Substitutions in a nanobody against a WYL domain-containing protein

The target is a WYL domain-containing protein from Bacillaceae.

Target sequence, possibly a single domain: MLGLFIASLEKQIPVEIMYMNNKGVVTDRLIIVKGIDEKFIRAYCLKKRQPRLFIKSNILSAAKPRIRKGVNHA

Starting nanobody, numbered sequentially rather than by an antibody scheme: EVQLVESGGGLVQPGGSLRLSCAASGFNFEGVLLSWVRQAPGKGLEWVATIEFSSPWIDYVDSVKGRFTISRDNAKKSLYLQMNSLRAEDTAVYYCAKNSYDDGDDDFDYRGQGTLVTVSS

This is the structural model for those sequences.
Amino acid sequence: MLGLFIASLEKQIPVEIMYMNNKGVVTDRLIIVKGIDEKFIRAYCLKKRQPRLFIKSNILSAAKPRIRKGVNHA
Amino acid sequence: EVQLVESGGGLVQPGGSLRLSCAASGFNFEGVLLSWVRQAPGKGLEWVATIEFSSPWIDYVDSVKGRFTISRDNAKKSLYLQMNSLRAEDTAVYYCAKNSYDDGDDDFDYRGQGTLVTVSS
């Protein structure tokens, strides 16, 4: 998980995460990592087009983004 | 109870400057991003700039880089936006907004009533 965040920070490439908020709601987010500290991942959320903080312990999973386009050569 | 109160908007000519202020209260500032967002007439909300309250981290939307400066005064719990070289496309209602690690899915759930900036020749 940390390796994906470091790669995102260094290369400014997207990461898909599953994140649980304080209400227990789990959502997926597409982020570019802007900073990593002891407690938080600070990132730009691509879907929301804004910076967000994510508490590390509430990030349930991380993966390379899935390719959503099904059309390679229309 | 979260309160965010914006001020400093007005009418300016292109190339002019304004400084916006935001008084913030009613929340713990640990783990908080404070942002300026704007809504042009008939448009959705656009993120403009963000500062983390407890670190030197700052970011801007590309269209305002080099023209706008976000800053804060932690003792006064205040957020500022210095806007220079204003353009007609900067015309909008400007909101001070709070985001934390644990906001819901709603964009900018906690924002003030806004301050109008009009840039007109």

All structures and outcomes here are computed predictions, plausible but not verified by measurement.

Problem 1. Good or bad for predicted binding: p.Leu33Ala with p.Asp102Ser in the binder?

Solution. Very bad, with no reliable placement on the target. Leu33 in CDR1 originally rests on target Pro51, Arg52 and Leu53, while Asp102 in CDR3 hydrogen-bonds to target Asn22. Alanine may leave a cavity, but either substitution could be responsible. The starting design stays.

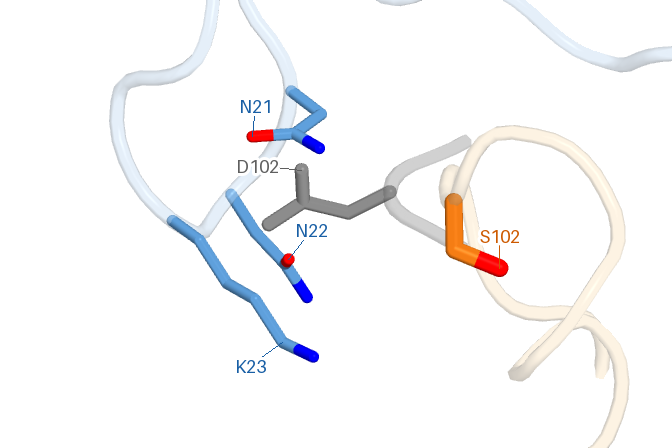
Close-up of p.Asp102Ser, with the old side chain gray, the new one orange, and target Asn21, Asn22 and Lys23 blue. These views use one predicted model apiece and draw its polar contacts as dashes; the discussion ignores those that don't recur across predictions.

Problem 2. Do p.Tyr101Val and p.Gly104Asn, both in CDR3, impair binding?

Solution. No, predicted binding improves, and both are carried forward. Val101 loses tyrosine's backbone hydrogen bond to target Tyr19, but keeps target Phe40, Leu53 and Ile55 and adds Phe54. Binder position 104 only grazes the target before and after. Compact valine may suit this hydrophobic patch, though its effect is not isolated.

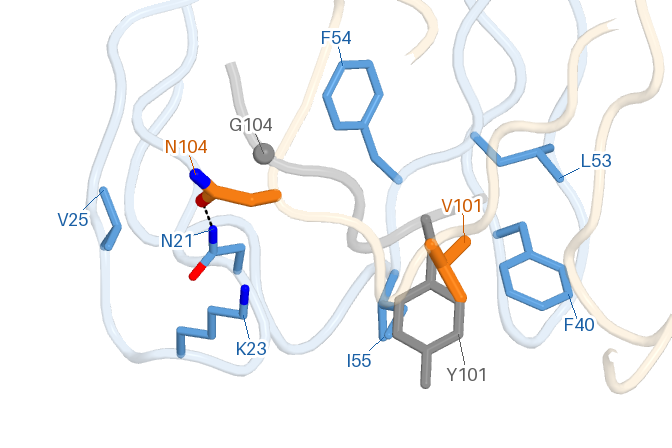
The substitutions p.Tyr101Val and p.Gly104Asn, with target Asn21, Phe40, Leu53, Phe54 and Ile55.

Problem 3. In what direction, if any, would p.Gly31Ser move binding?

Solution. Downward, in the model, so glycine stays. This CDR1 glycine brushes target Phe40 and Leu53. Serine sits against Phe40, but neighbouring binder Glu30 loses its salt bridge to target Lys39, suggesting that even a small side chain displaces the loop.

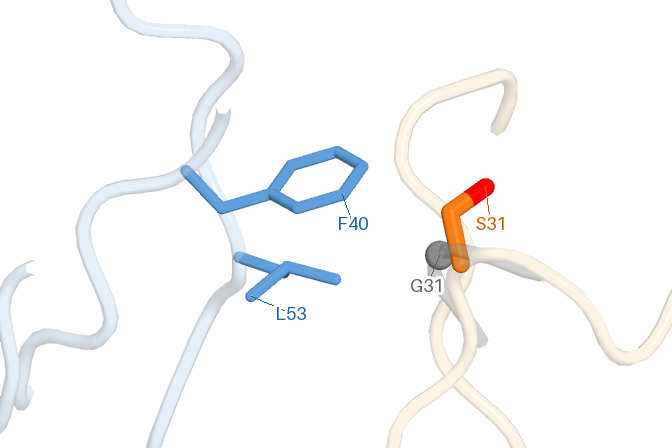
The substitution p.Gly31Ser, with target Phe40 and Leu53.

Problem 4. Good or bad for binding: p.Asn99Trp with p.Asp106Pro, in CDR3?

Solution. Good, by prediction, and both are kept. Asn99 touches target Arg52, whereas the larger Trp99 also reaches Leu53. Binder position 106, formerly in marginal contact, now meets target Val25 and makes a backbone hydrogen bond to Arg52. The salt bridge to target Arg29 passes from binder Asp105 to Asp107. Added burial and a stiffer loop may both help.

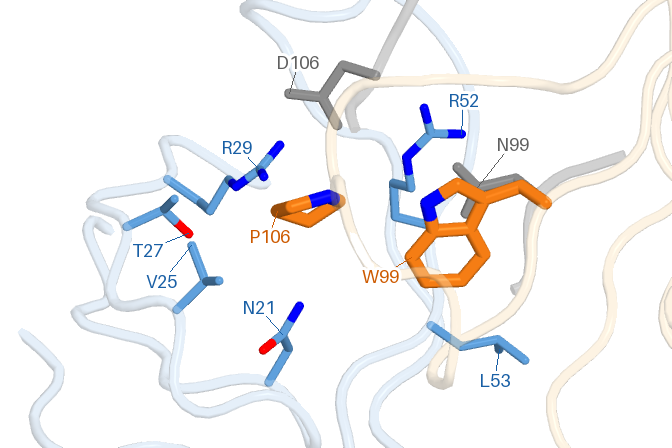
Overlay for p.Asn99Trp and p.Asp106Pro, with target Val25, Arg29, Arg52 and Leu53.

Problem 5. Do p.Phe53Trp and p.Ser55Gly, in CDR2, impair binding?

Solution. No; predicted binding is about the same, and neither is kept. Binder position 53 makes no lasting contact with either ring, and Gly55 gives up only a glancing touch on target Arg42. Binder Pro56 and Trp57 gain contacts without evident benefit.

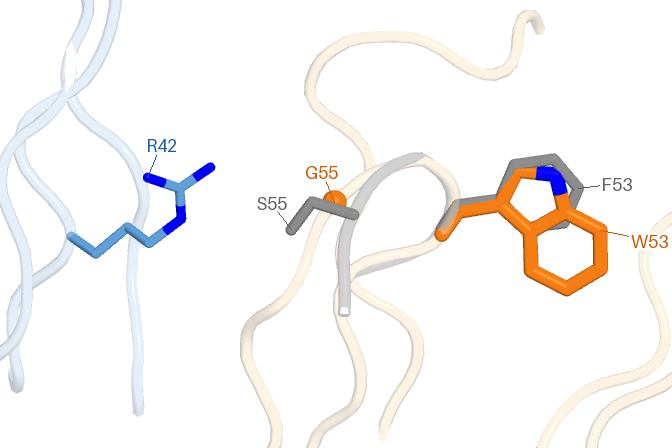
The substitutions p.Phe53Trp and p.Ser55Gly, with target Arg42.

Problem 6. Which way, if any, would p.Gly31Phe with p.Leu33Ile move binding?

Solution. Sharply downward: no dependable complex is predicted, and both are dropped. Phenylalanine may crowd target Phe40, while isoleucine, branching nearer the backbone, may fit target Pro51, Arg52 and Leu53 less well than leucine.

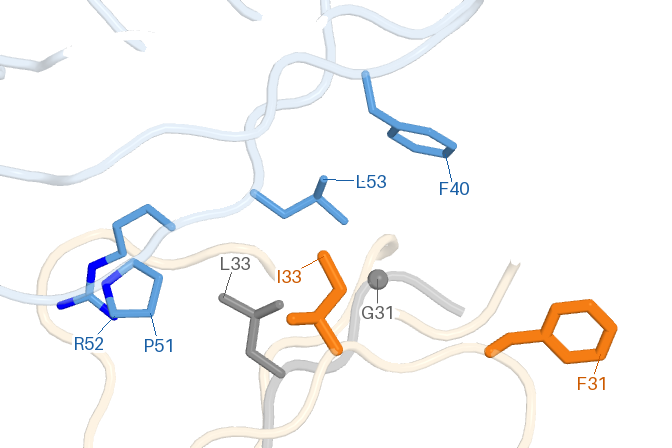
The substitutions p.Gly31Phe and p.Leu33Ile, with target Phe40, Pro51, Arg52 and Leu53.

Problem 7. Good or bad for binding: p.Glu52Tyr?

Solution. Very bad in the model, which cannot settle on a binding position. Glu52 in CDR2 forms a salt bridge with target Arg42 and touches Leu53. Tyrosine removes the charge and adds bulk, probably spoiling that pairing. Glutamate stays.

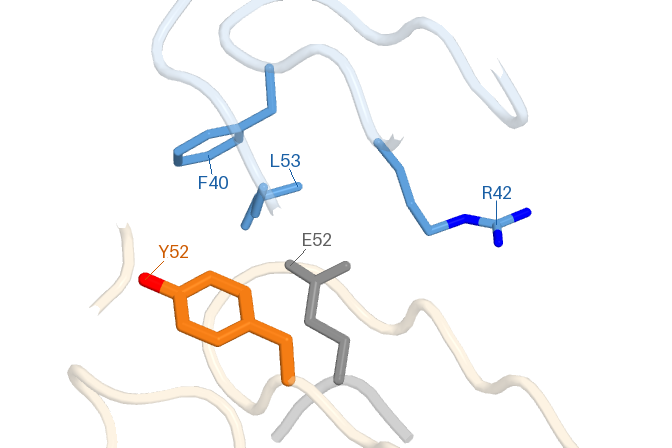
The substitution p.Glu52Tyr, with target Phe40, Arg42 and Leu53.

Problem 8. Do p.Trp57Glu and p.Asp107Gln impair binding?

Solution. Yes, predicted binding is severely impaired, with uncertain docking, and neither is kept. Trp57 in CDR2 covers target Lys34, Arg42, Pro51 and Leu53, while binder Asp107 pairs with target Arg29. Losing the broad ring, that ion pair or both could explain the result.

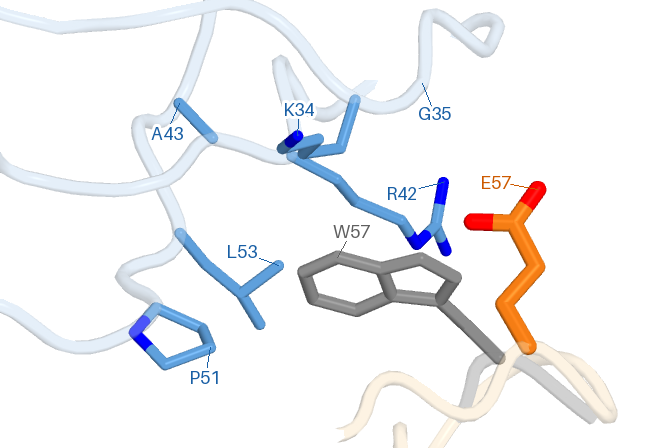
Overlay for p.Trp57Glu, with target Lys34, Arg42, Pro51 and Leu53.

Problem 9. In what direction, if any, would p.Trp99Arg with p.Asp103Thr move binding?

Solution. Steeply downward, with no trustworthy predicted complex, so both are discarded. Binder Trp99 lies against target Arg52 and Leu53, where arginine may meet charge repulsion. Binder Asp103 only skims target Asn21 and Lys23, but its replacement could also contribute.

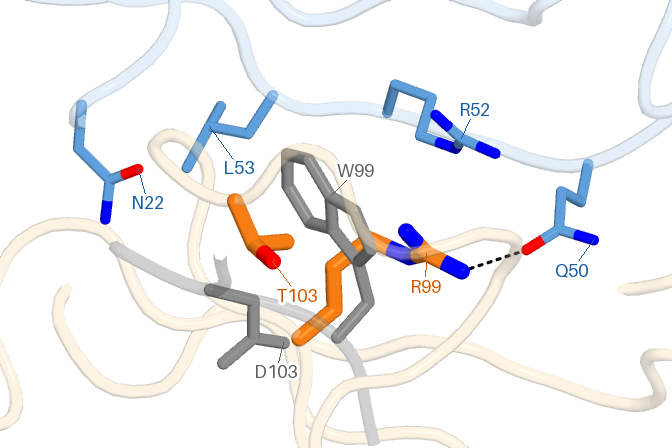
The substitutions p.Trp99Arg and p.Asp103Thr, with target Asn22, Arg52 and Leu53.

Problem 10. Good or bad for binding: p.Glu52Asp with p.Asp102His?

Solution. Very bad, by prediction; placement is unreliable and neither is kept. Aspartate preserves the charge but may be too short to reach target Arg42. Histidine could also disturb binder Asp102's hydrogen bond to target Asn22.

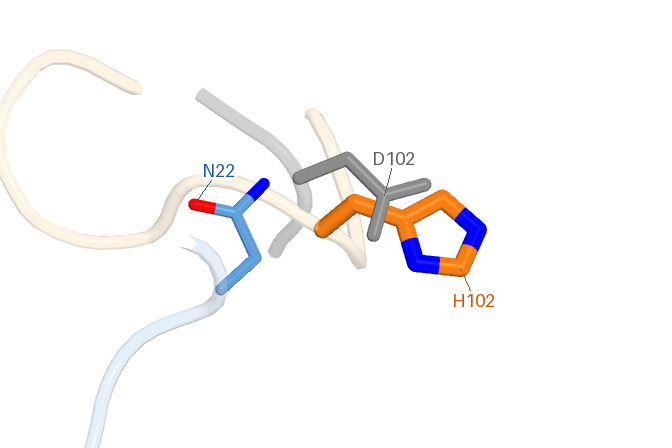
The substitution p.Asp102His, with target Asn22.

Problem 11. Do p.Glu30Asp and p.Trp99Arg impair binding?

Solution. Yes, greatly, in a model that yields no convincing complex. Shortening binder Glu30 may cost its salt bridge to target Lys39 and contact with Phe40, while arginine again replaces the ring beside target Arg52. Neither is tested alone, and neither is kept.

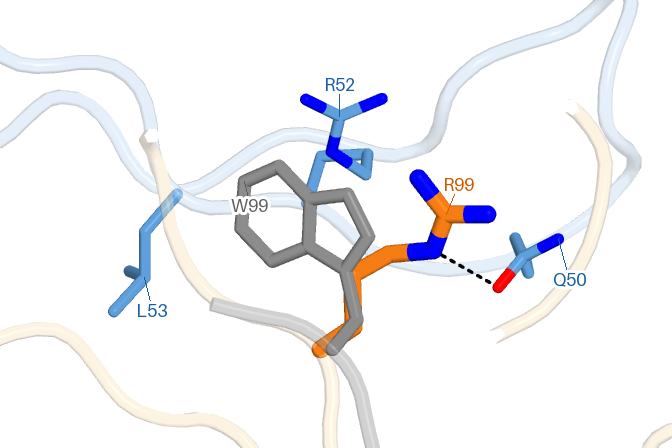
The substitution p.Trp99Arg, with target Gln50, Arg52 and Leu53.

Problem 12. Which way, if any, would p.Glu30Gln with p.Asp103Trp move binding?

Solution. Far downward, with the predicted docking in doubt, so both are dropped. Neutral glutamine cannot form a salt bridge with target Lys39, and tryptophan puts bulk at a lightly engaged CDR3 position. Either could be harmful.

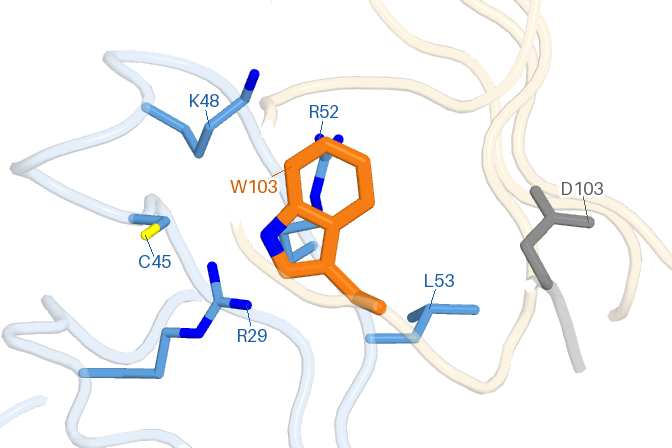
Overlay for p.Asp103Trp, with target Arg29, Lys48 and Arg52.

Problem 13. Good or bad for binding: p.Phe29Ser?

Solution. Good, the model predicts, and it joins the best design so far. Neither residue at this CDR1 position holds a target contact. Binder Asn104 gains a backbone hydrogen bond to target Asn21, but the contacts do not clearly explain the improvement.

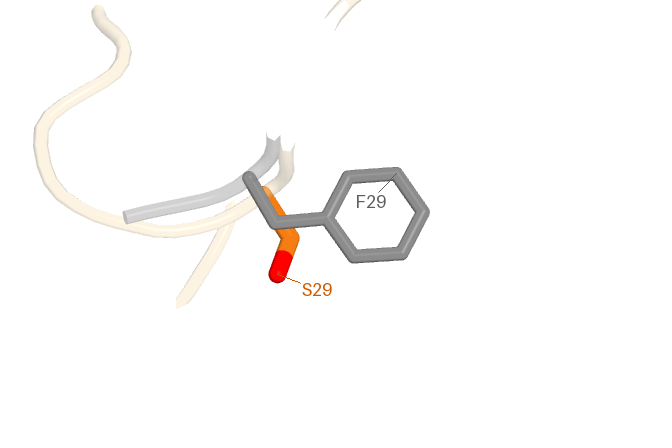
The substitution p.Phe29Ser, with no target residue near enough to draw.

Problem 14. Do p.Gly31Glu and p.Trp57Tyr impair binding?

Solution. Yes, predicted binding is much weaker, and both are discarded. Binder Glu31 pairs with target Lys39, but binder Glu30 loses that same bridge. Tyr57 retains target Arg42 and loses Lys34, Pro51 and Leu53, suggesting that the smaller ring cannot span this surface.

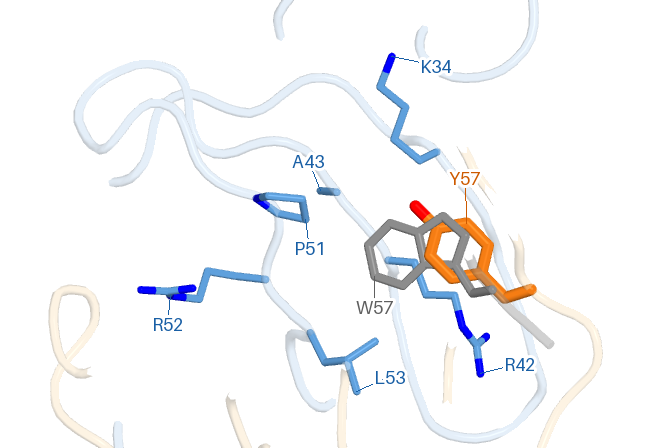
The substitution p.Trp57Tyr, with target Lys34, Arg42, Pro51 and Leu53.

Problem 15. In what direction, if any, would p.Asp102Trp move binding?

Solution. Upward, by prediction, and it is carried forward. Trp102 preserves the backbone hydrogen bond to target Asn22 and adds packing against Lys39, Phe40 and Ile55. Binder Val101 also regains target Phe40. This trial isolates the substitution, whose ring probably buries nonpolar surface that aspartate leaves exposed.

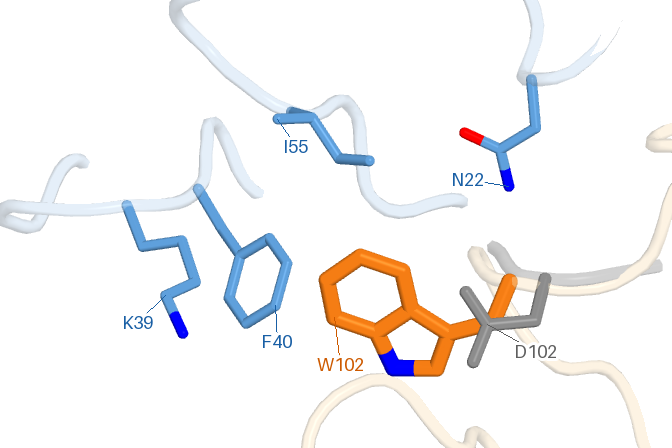
The substitution p.Asp102Trp, with target Asn22, Lys39, Phe40 and Ile55.

Problem 16. Good or bad for binding: p.Gly31Met with p.Ser55Trp?

Solution. Very bad in the model, so neither is kept. Light touches become fuller contacts, Met31 with target Phe40 and Trp55 with target Arg42. However, binder Glu30, Trp99 and Trp102 lose their respective links to target Lys39, Leu53 and Phe40. The added bulk seems to displace more useful interactions.

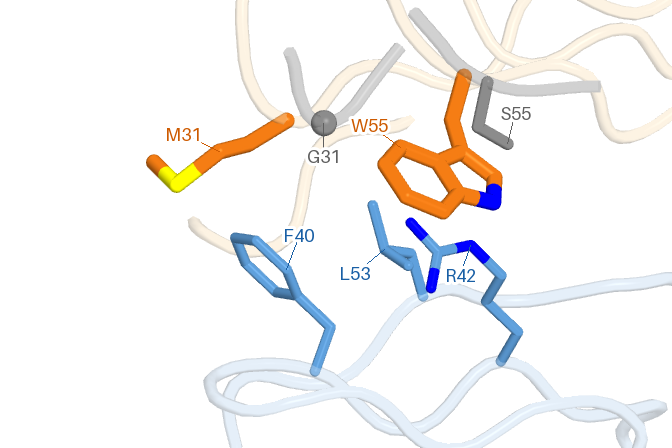
The substitutions p.Gly31Met and p.Ser55Trp, with target Phe40, Arg42 and Leu53.

Problem 17. Do p.Ser35Gly and p.Glu52Gln impair binding?

Solution. Yes, predicted binding falls sharply, and both are dropped. Gln52 trades the salt bridge with target Arg42 for a hydrogen bond and packing, and binder Trp57 loses target Pro51 and Leu53. Lost charge is a plausible cause, although binder position 35, without stable contact either way, may act indirectly.

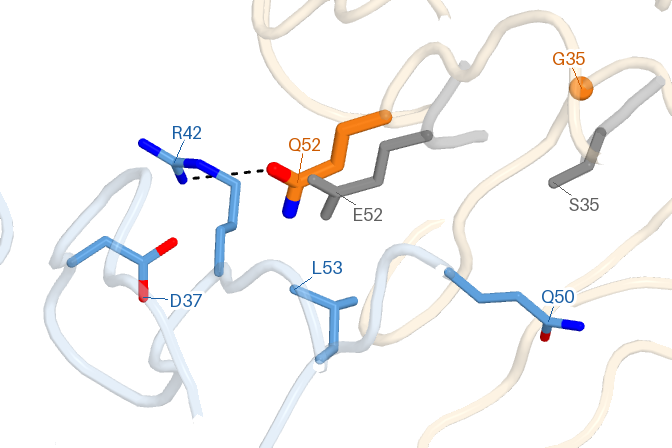
The substitutions p.Ser35Gly and p.Glu52Gln, with target Asp37, Arg42, Gln50 and Leu53.

The best design overall carries p.Phe29Ser, p.Asn99Trp, p.Tyr101Val, p.Asp102Trp, p.Gly104Asn and p.Asp106Pro. It is predicted to bind far better than the start, with a confidently modelled interface.

Final sequence: EVQLVESGGGLVQPGGSLRLSCAASGFNSEGVLLSWVRQAPGKGLEWVATIEFSSPWIDYVDSVKGRFTISRDNAKKSLYLQMNSLRAEDTAVYYCAKWSVWDNDPDFDYRGQGTLVTVSS

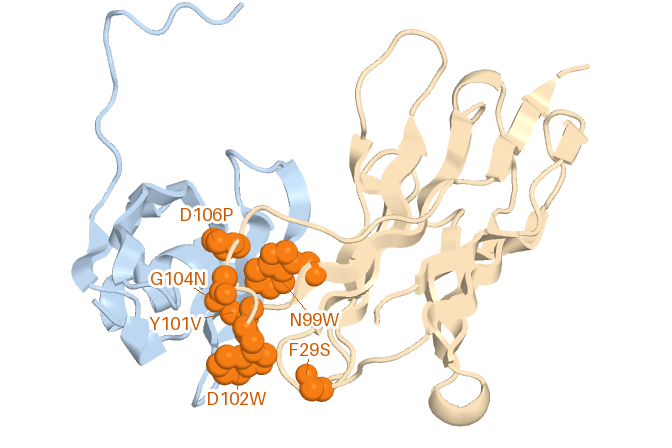
The whole final complex, target pale blue and binder pale orange, with side chains that differ from the start as orange spheres.

The predictions favor a binder that covers the target's strands with hydrophobic side chains. Binder Leu33, Trp57 and Trp99 gather around target Pro51 to Leu53, framework Trp47 lies on target Tyr44, Gln50 and Pro51, and binder Val101 and Trp102 cover target Phe40 and Ile55. Acidic residues complement the surrounding positive charges: binder Glu30, Glu52, Asp107 and Asp109 pair with target Lys39, Arg42, Arg29 and Arg52, respectively. Binder Ser29 is favored for unclear reasons, and Asn104 and Pro106 only as members of pairs.

The predictions argue against replacing binder Gly31 or Glu52, each supported by a single substitution. On the weaker evidence of paired substitutions, they also disfavor altering binder Glu30 or Leu33, shrinking Trp57, or placing arginine at position 99.